The target is a short-chain dehydrogenase/reductase (SDR).

Target sequence: MRIGNVINISSGASKMPLPAASLYSASKAALDAITISLSKELGSRNVRVNSILPGATETEGATSAGVTAGSYYEKMFIANTPLGRRGQPNDIAKAAVFLASDDAAWITGEQISVSGGMYGF

Starting binder: SPDDNRIMVINVLDPRSPRRYTFYRDRDGRLAVEIVNLRDPGDRRTVPLASMGDMLARLQAVLARVL

Predicted starting complex, target first:
């Protein structure tokens, strides 16, 4: 019987807080603390709990906020991403599926950057 | 029910629409996702999924909206 596992969608802002977004950054840091606490509580039931910290990702929200093809902000994000592109929702989705799989059986209580290298932690 | 065979639980805590997505197989082996509104947990629904590929596509669509 598969017990399933929990993946909290966090942000790099949890570890590298952003100006003008202190409440957002604080909420994501709190979510990461919850990840760690629950991983310790649920480990005996073989339930794993992890956070994904996405990098700059091409989303409807980012486009609406002005991060469009060729924009200053897109260029800045790409320049700060070692893999040389913004992430796609699929890049994050595949990481979640991996973390849910038995291939990740020894991974719990972790804050996992899925960022193309944008976050150096 | 999502208590049967959970595959993964995805928590998305967007302030405007905080939601929990529980991907699972029911007792007949059919894939589904339960979507719970965390501000109003009685507001929940279950969506059948045709395949593991459909599960991935659903997760991609969720992440495209909320990230």
């Amino acid at each position: 019987m598969r017990i399933g596992n929990v993946i909290n969608i966090s942000s790099g802002a949890s570890k590298m807080p952003l100006p003008a977004a202190s409440l957002y950054s604080a909420s994501k840091a709190a979510l990461d603390a919850i990840t760690i606490s629950l991983s310790k509580e649920l480990g005996s039931r073989n339930v794993r709990v992890n956070s994904i910290l996405p990098g700059a990702t091409e989303t409807e929200g980012a486009t609406s906020a002005g991060v469009t093809a060729g924009s200053y902000y897109e260029k800045m994000f790409i320049a700060n991403t070692p893999l040389g592109r913004r992430g796609q929702p699929n890049d994050i989705a595949k990481a979640a599926v991996f973390l849910a799989s038995d291939d990740a059986a020894w991974i719990t209580g972790e804050q996992i950057s899925v960022s193309g290298g944008m976050y150096g932690f | 029910s999502p208590d049967d065979n959970r595959i993964m639980v995805i928590n998305v805590l967007d302030p405007r629409s905080p939601r929990r997505y529980t991907f699972y197989r029911d007792r007949d082996g059919r894939l589904a996702v339960e979507i719970v509104n965390l501000r109003d947990p009685g507001d929940r629904r279950t969506v059948p999924l045709a395949s593991m590929g459909d599960m991935l596509a659903r997760l991609q669509a969720v992440l495209a909206r909320v990230l």

Every structure and effect described here is predicted by computer rather than measured.

Q: In the binder, loop residue Leu13 touches target Leu31, and helix residue Leu56 touches target Ala93. What does p.Leu13Arg/p.Leu56Gln do?

A: The pair is computed to be favorable and gives the new working design. Arg13 forms a backbone-mediated hydrogen bond with target Lys28. Gln56 lies against target Ala93 and Val97 and hydrogen bonds to Asn90. Its amide may suit this partly polar helix, though either replacement could be responsible.

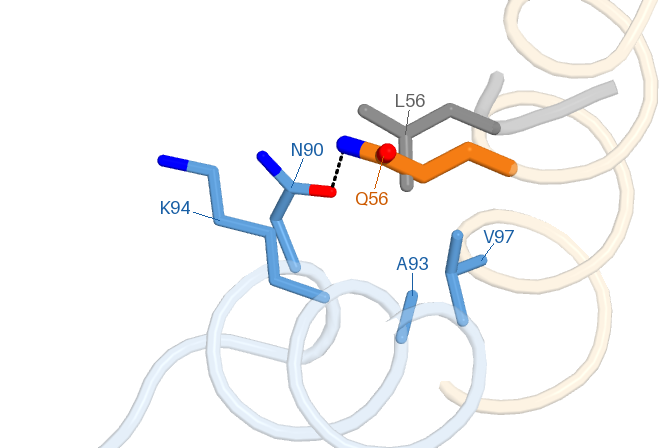
The p.Leu56Gln replacement, old side chain gray and new orange, with target Asn90, Ala93, Lys94 and Val97 in blue. Only one of the repeated predictions is pictured each time, with dashes for its possible hydrogen bonds; a bond that most other predictions lack is treated as absent in the text.

Q: Binder strand residue Val12 meets target Ile9, while helix residue Gln60 rests on target Pro89 and Asn90. How does p.Val12Ile/p.Gln60Ala fare?

A: It is computed to be favorable, and both replacements are kept. Each retains its partners, while binder Leu67 gains contacts with target Thr57 and Thr59, and binder Arg13 loses its hydrogen bond. A small residue at position 60 may let the helix settle better.

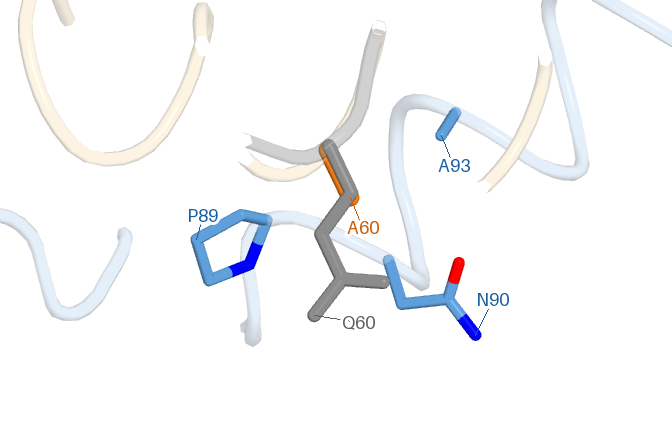
The p.Gln60Ala replacement beside target Pro89, Asn90 and Ala93.

Q: Binder Val9 touches target Val6 and pairs through its backbone with target strand residues Asn5 and Ile7. Binder helix residue Leu63 meets target Ile92 and Ala93. What follows from p.Val9Lys/p.Leu63Phe?

A: The result is computed to be unfavorable, so the working design stands. Lys9 preserves the pairing but loses target Val6, while Phe63 adds target Ile9 and Pro89. Losing a nonpolar, strand-favoring valine may be costly, or the ring may crowd its site.

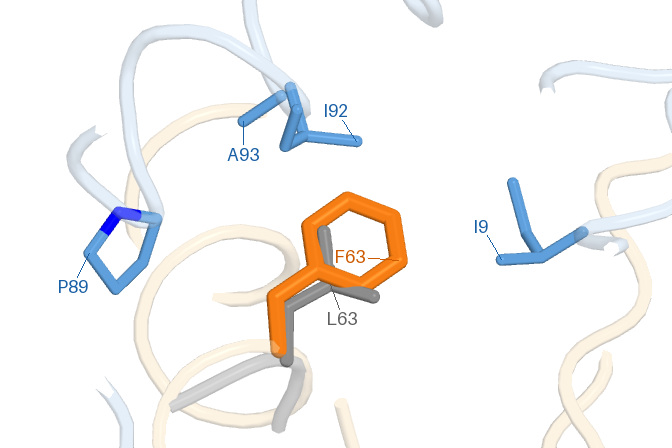
The p.Leu63Phe replacement among target Ile9, Pro89, Ile92 and Ala93.

Q: Binder loop residue Arg16 grazes target Gly61, and binder Ala60 sits against target Pro89 and Asn90. What about p.Arg16Gly/p.Ala60Lys?

A: This trial is computed to be strongly unfavorable and is discarded. Gly16 has no stable partner, Lys60 keeps alanine's neighbors, and binder Gln56 loses target Ala93 and Lys94. The long lysine may disturb the helix, although glycine could also loosen the loop.

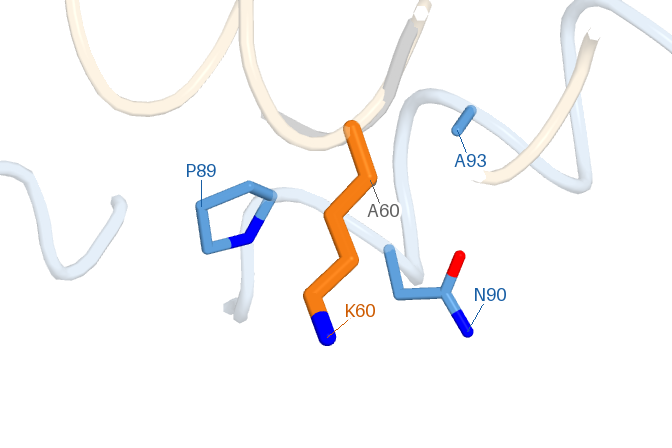
The p.Ala60Lys replacement near target Pro89, Asn90 and Ala93.

Q: Binder Ile12 touches target Ile9. Binder Gln56 hydrogen bonds to target Asn90 and lies along Ala93, Lys94 and Val97. How does p.Ile12Leu/p.Gln56Lys compare?

A: Computed to be strongly unfavorable, it is dropped. Leu12 still meets target Ile9, but Lys56 retains only target Val97. The lost hydrogen bond and a positive charge near target Lys94 are plausible causes.

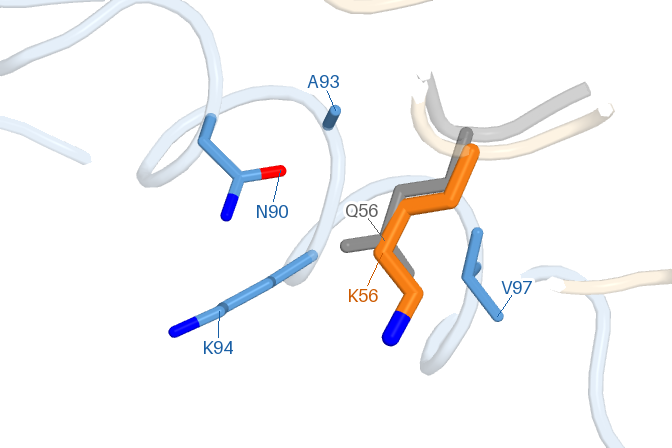
The p.Gln56Lys replacement with target Asn90, Ala93, Lys94 and Val97.

Q: Binder strand residue Met8 contacts target Asn5 and Ala100, and binder Gln56 has the same helix partners as before. What happens with p.Met8Phe/p.Gln56Trp?

A: The effect is computed to be strongly unfavorable, and neither is kept. Phe8 holds methionine's contacts, whereas Trp56 touches only target Val97. Losing the bond to target Asn90 again looks costly, though Phe8 may contribute.

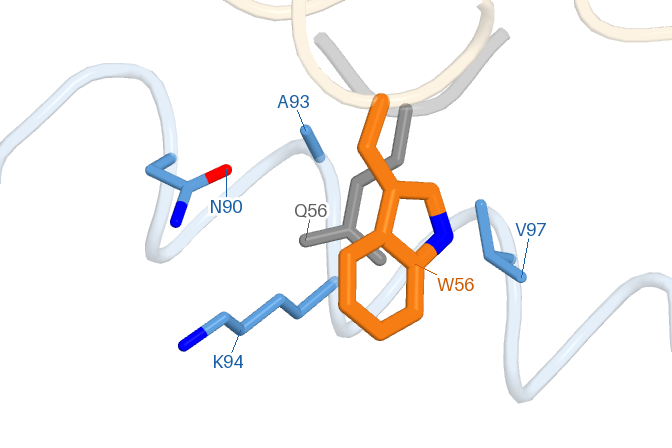
The p.Gln56Trp replacement facing target Asn90, Ala93, Lys94 and Val97.

Q: Binder strand residue Ile10 lies against target Ile7 and Ile9, while binder Arg13 only brushes target Lys28. What does p.Ile10Val/p.Arg13Leu bring?

A: It is computed to be favorable, and both enter the working design. Val10 keeps only target Ile9, the restored Leu13 skims target Leu31, and binder Arg6 gains target Arg2. Several other contacts disappear, so the contacts do not readily explain the gain.

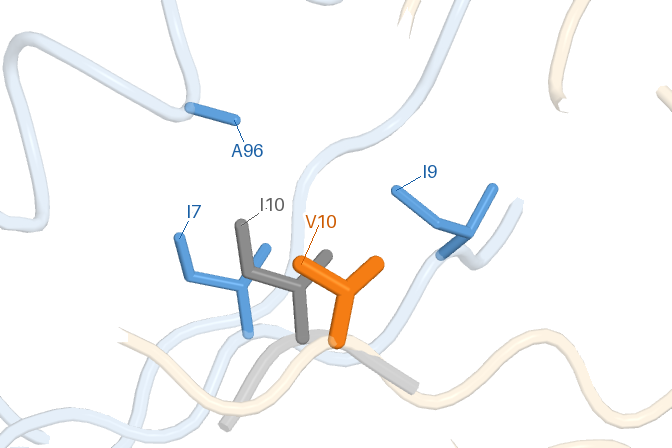
The p.Ile10Val replacement beside target Ile7, Ile9 and Ala96.

Q: Neither Asn5, in a binder loop, nor Arg19, in its second strand, consistently touches the target. Does p.Asn5Gly/p.Arg19His matter?

A: Yes, it is computed to be strongly unfavorable and is set aside. Neither new residue engages the target, and binder Arg6 loses its packing against target Arg2. The cause is unclear, but may involve the binder's own conformation.

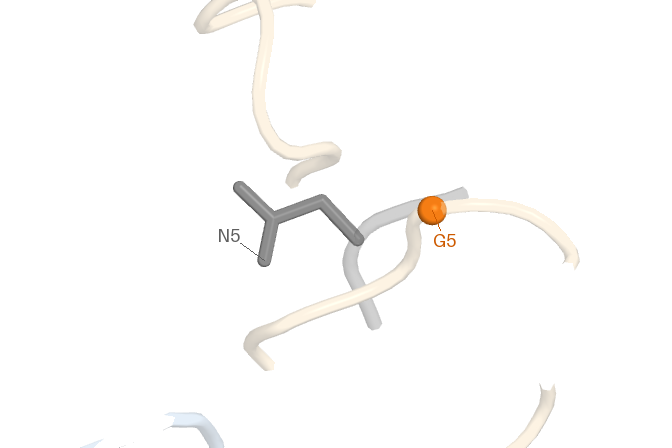
The p.Asn5Gly replacement, with the old binder overlaid on the new pose and no target residue close enough to draw.

Q: Binder Val9 now touches target Ile3 and Val6. Binder helix residue Ala64 meets target Pro89 and shares a backbone hydrogen bond with target Glu60. What comes of p.Val9Ile/p.Ala64Gly?

A: The pair is computed to be roughly neutral and is not adopted. Ile9 loses target Ile3 and Gly64 loses target Pro89, but their backbone hydrogen bonds survive, which may matter more.

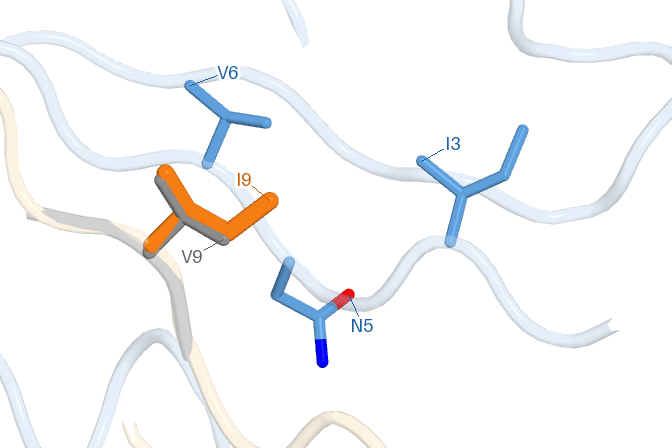
The p.Val9Ile replacement with target Ile3, Asn5 and Val6.

Q: With binder Ile12 on target Ile9 and binder Leu13 just reaching target Leu31, how does p.Ile12Met/p.Leu13Met fare?

A: It is computed to be about neutral, leaving the working design unchanged. Met12 keeps target Ile9, and Met13 settles against target Leu31. This end of the strand seems to tolerate flexible nonpolar side chains.

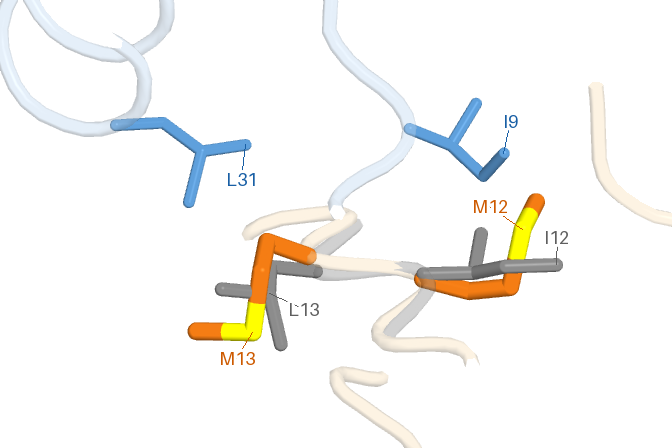
The p.Ile12Met/p.Leu13Met replacements near target Ile9 and Leu31.

Q: Binder loop residue Arg6 lies across target Met1, Arg2 and Ile3, hydrogen bonding to the Arg2 backbone. Binder helix residue Leu59 touches target Ala93. What does p.Arg6Lys/p.Leu59Ile do?

A: Though conservative, the pair is computed to be strongly unfavorable and is rejected. Lys6 merely grazes target Arg2, Ile3 and Gly4. Ile59 keeps target Ala93, but binder Leu63 loses it. Arginine's broad guanidinium group may hold the target's N-terminus better, and beta-branched isoleucine may suit the helix less.

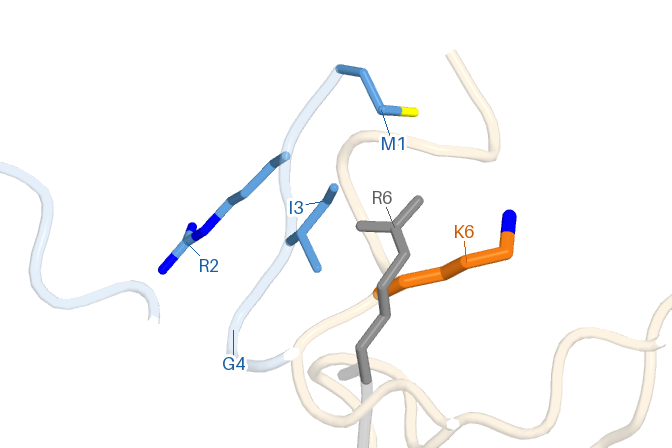
The p.Arg6Lys replacement beside target Met1, Arg2, Ile3 and Gly4.

Q: Binder Val9 contacts target Ile3 and Val6, and binder helix residue Met55 contacts target Val97. What about p.Val9Ile/p.Met55Phe?

A: This is computed to be unfavorable and is not kept. Ile9 again loses target Ile3, while Phe55 stays on target Val97. Since Ile9 appeared in a neutral trial, suspicion leans toward the rigid ring.

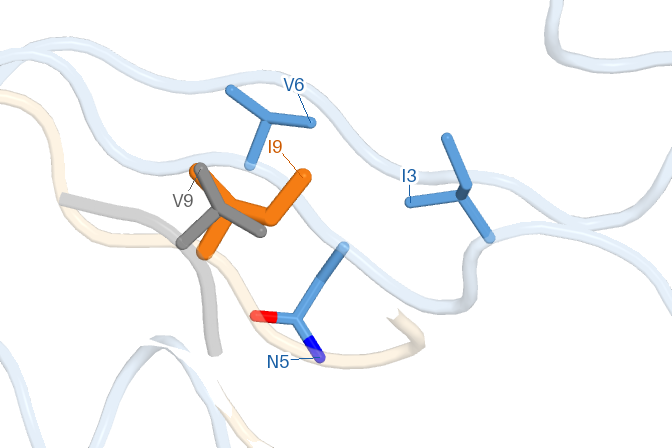
The p.Val9Ile replacement against target Ile3, Asn5 and Val6.

Q: Binder Leu13 lightly touches target Leu31, and binder Ala64 meets target Glu60 and Pro89. How does p.Leu13Thr/p.Ala64Gln compare?

A: The working design stays, as the pair is computed to be unfavorable. Thr13 has no lasting contact. Gln64 adds target Thr59, but binder Leu59 and Leu63 lose target Ala93 and Ile9, respectively. The larger glutamine may shift the helix.

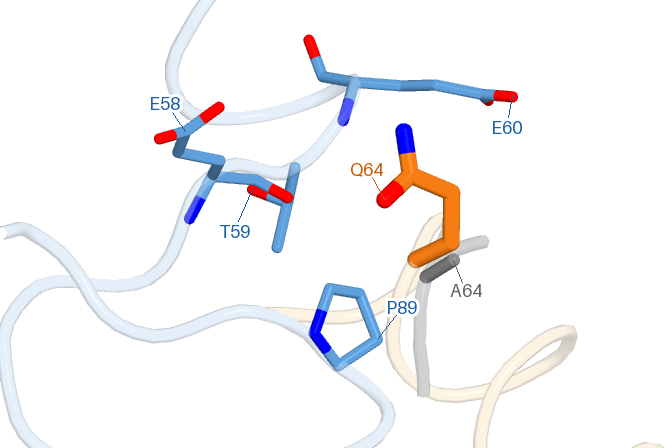
The p.Ala64Gln replacement among target Glu58, Thr59, Glu60 and Pro89.

Q: Thr46, in the binder's fourth strand, and Arg58, in its helix, have no regular target partners. What follows from p.Thr46Ile/p.Arg58Tyr?

A: The change is computed to be essentially neutral and is left out. Neither new residue engages the target, which probably explains the tolerance.

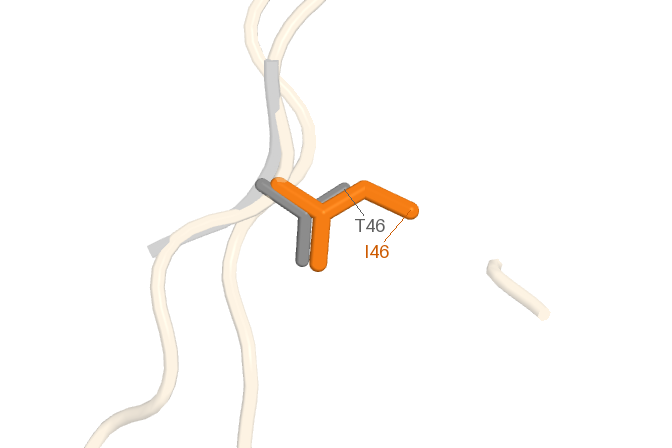
The p.Thr46Ile replacement, with no target residue near enough to show.

Q: Binder Met8 now rests on target Ile7 and Ala100, and binder Ala60 on target Pro89 and Asn90. What happens with p.Met8Asn/p.Ala60Trp?

A: It is computed to be strongly unfavorable and is discarded. The binder cannot be placed reliably, so new contacts are unknown. A polar residue on a nonpolar patch, or a bulky ring where alanine fits, could each be disruptive.

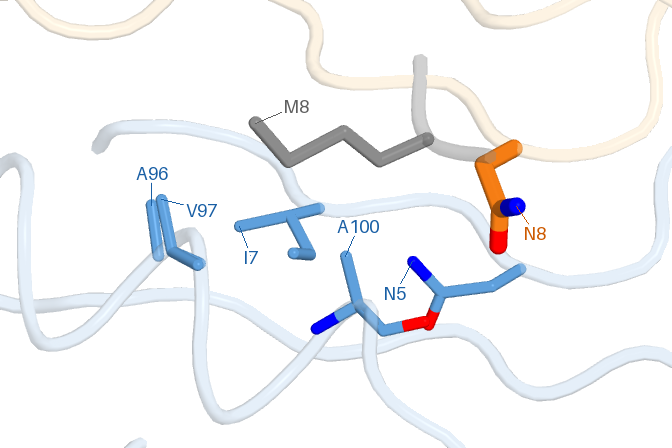
The p.Met8Asn replacement with target Asn5, Ile7, Ala96, Val97 and Ala100.

Q: Binder strand residue Ile7 brushes target Asn5 and Ala100, while binder Leu59 sits on target Ala93. What does p.Ile7Val/p.Leu59His bring?

A: Computed to be strongly unfavorable, this trial is dropped. The prediction yields no trustworthy arrangement to inspect. Polar histidine may be a poor substitute for leucine against the target's helix.

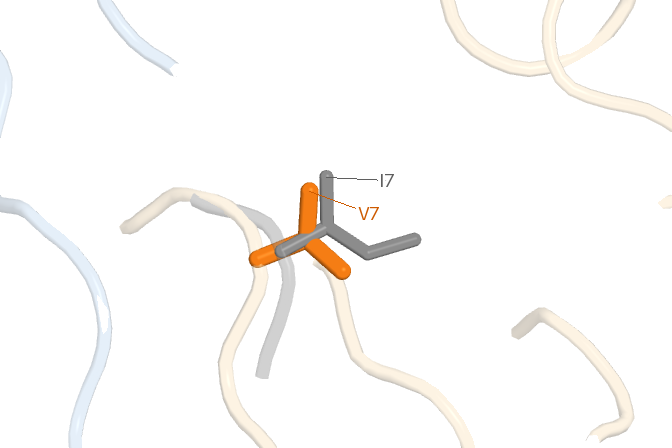
The p.Ile7Val replacement, with no target residue within drawing range.

Q: Binder Ile7 skims target Asn5 and Ala100, and its neighbor Met8 touches target Ile7 and Ala100. How does p.Ile7Phe/p.Met8Phe fare?

A: The pair is computed to be strongly unfavorable and is not adopted. Phe7 contacts target Met1 through Asn5, Phe8 trades target Ile7 for Asn5, and binder Arg6 loses its packing against target Arg2. Phe7 may compete with Arg6, though Phe8 also appeared in an earlier large loss.

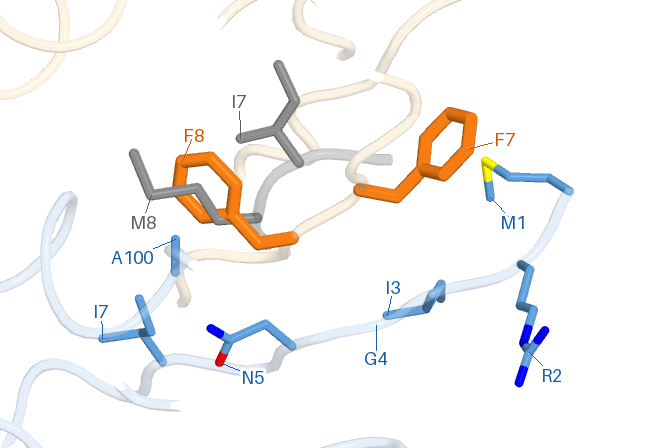
The p.Ile7Phe/p.Met8Phe replacements with target Met1 through Asn5, Ile7 and Ala100.

The best design overall carries p.Ile10Val/p.Val12Ile/p.Leu56Gln/p.Gln60Ala. Relative to the start, it is computed to be strongly favorable, and its interface is predicted with confidence.

Final binder: SPDDNRIMVVNILDPRSPRRYTFYRDRDGRLAVEIVNLRDPGDRRTVPLASMGDMQARLAAVLARVL

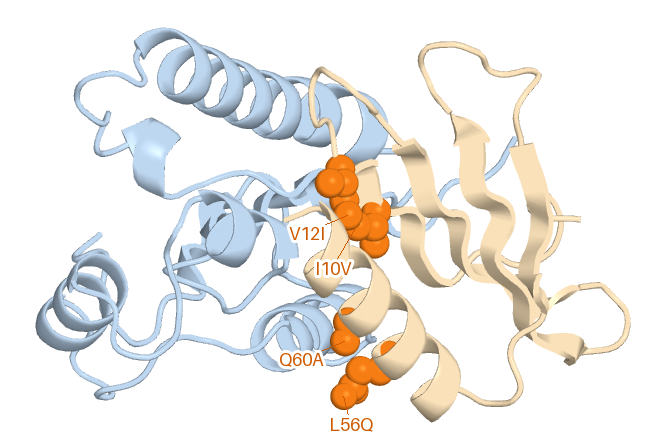
The final complex, target pale blue and binder pale orange, with side chains that differ from the start as orange spheres.

Because replacements came in pairs, preferences at single positions remain inferences. The predictions favor a binder strand whose Val9 and Asn11 pair with the backbone of target Asn5, Ile7 and Ile9. Nonpolar, nonaromatic side chains suit binder positions 8, 9, 10 and 12, and arginine at position 6 holds the target's N-terminus.

Along the binder helix, the predictions favor Gln56 for its hydrogen bond to target Asn90, small residues at 60 and 64 near target Pro89, and Met55, Leu59 and Leu63 against the target's Ile92, Ala93 and Val97 patch. They disfavor aromatic rings at these packed sites, lysine at binder positions 6, 9, 56 or 60, and larger side chains that gain contacts while disturbing those of their neighbors.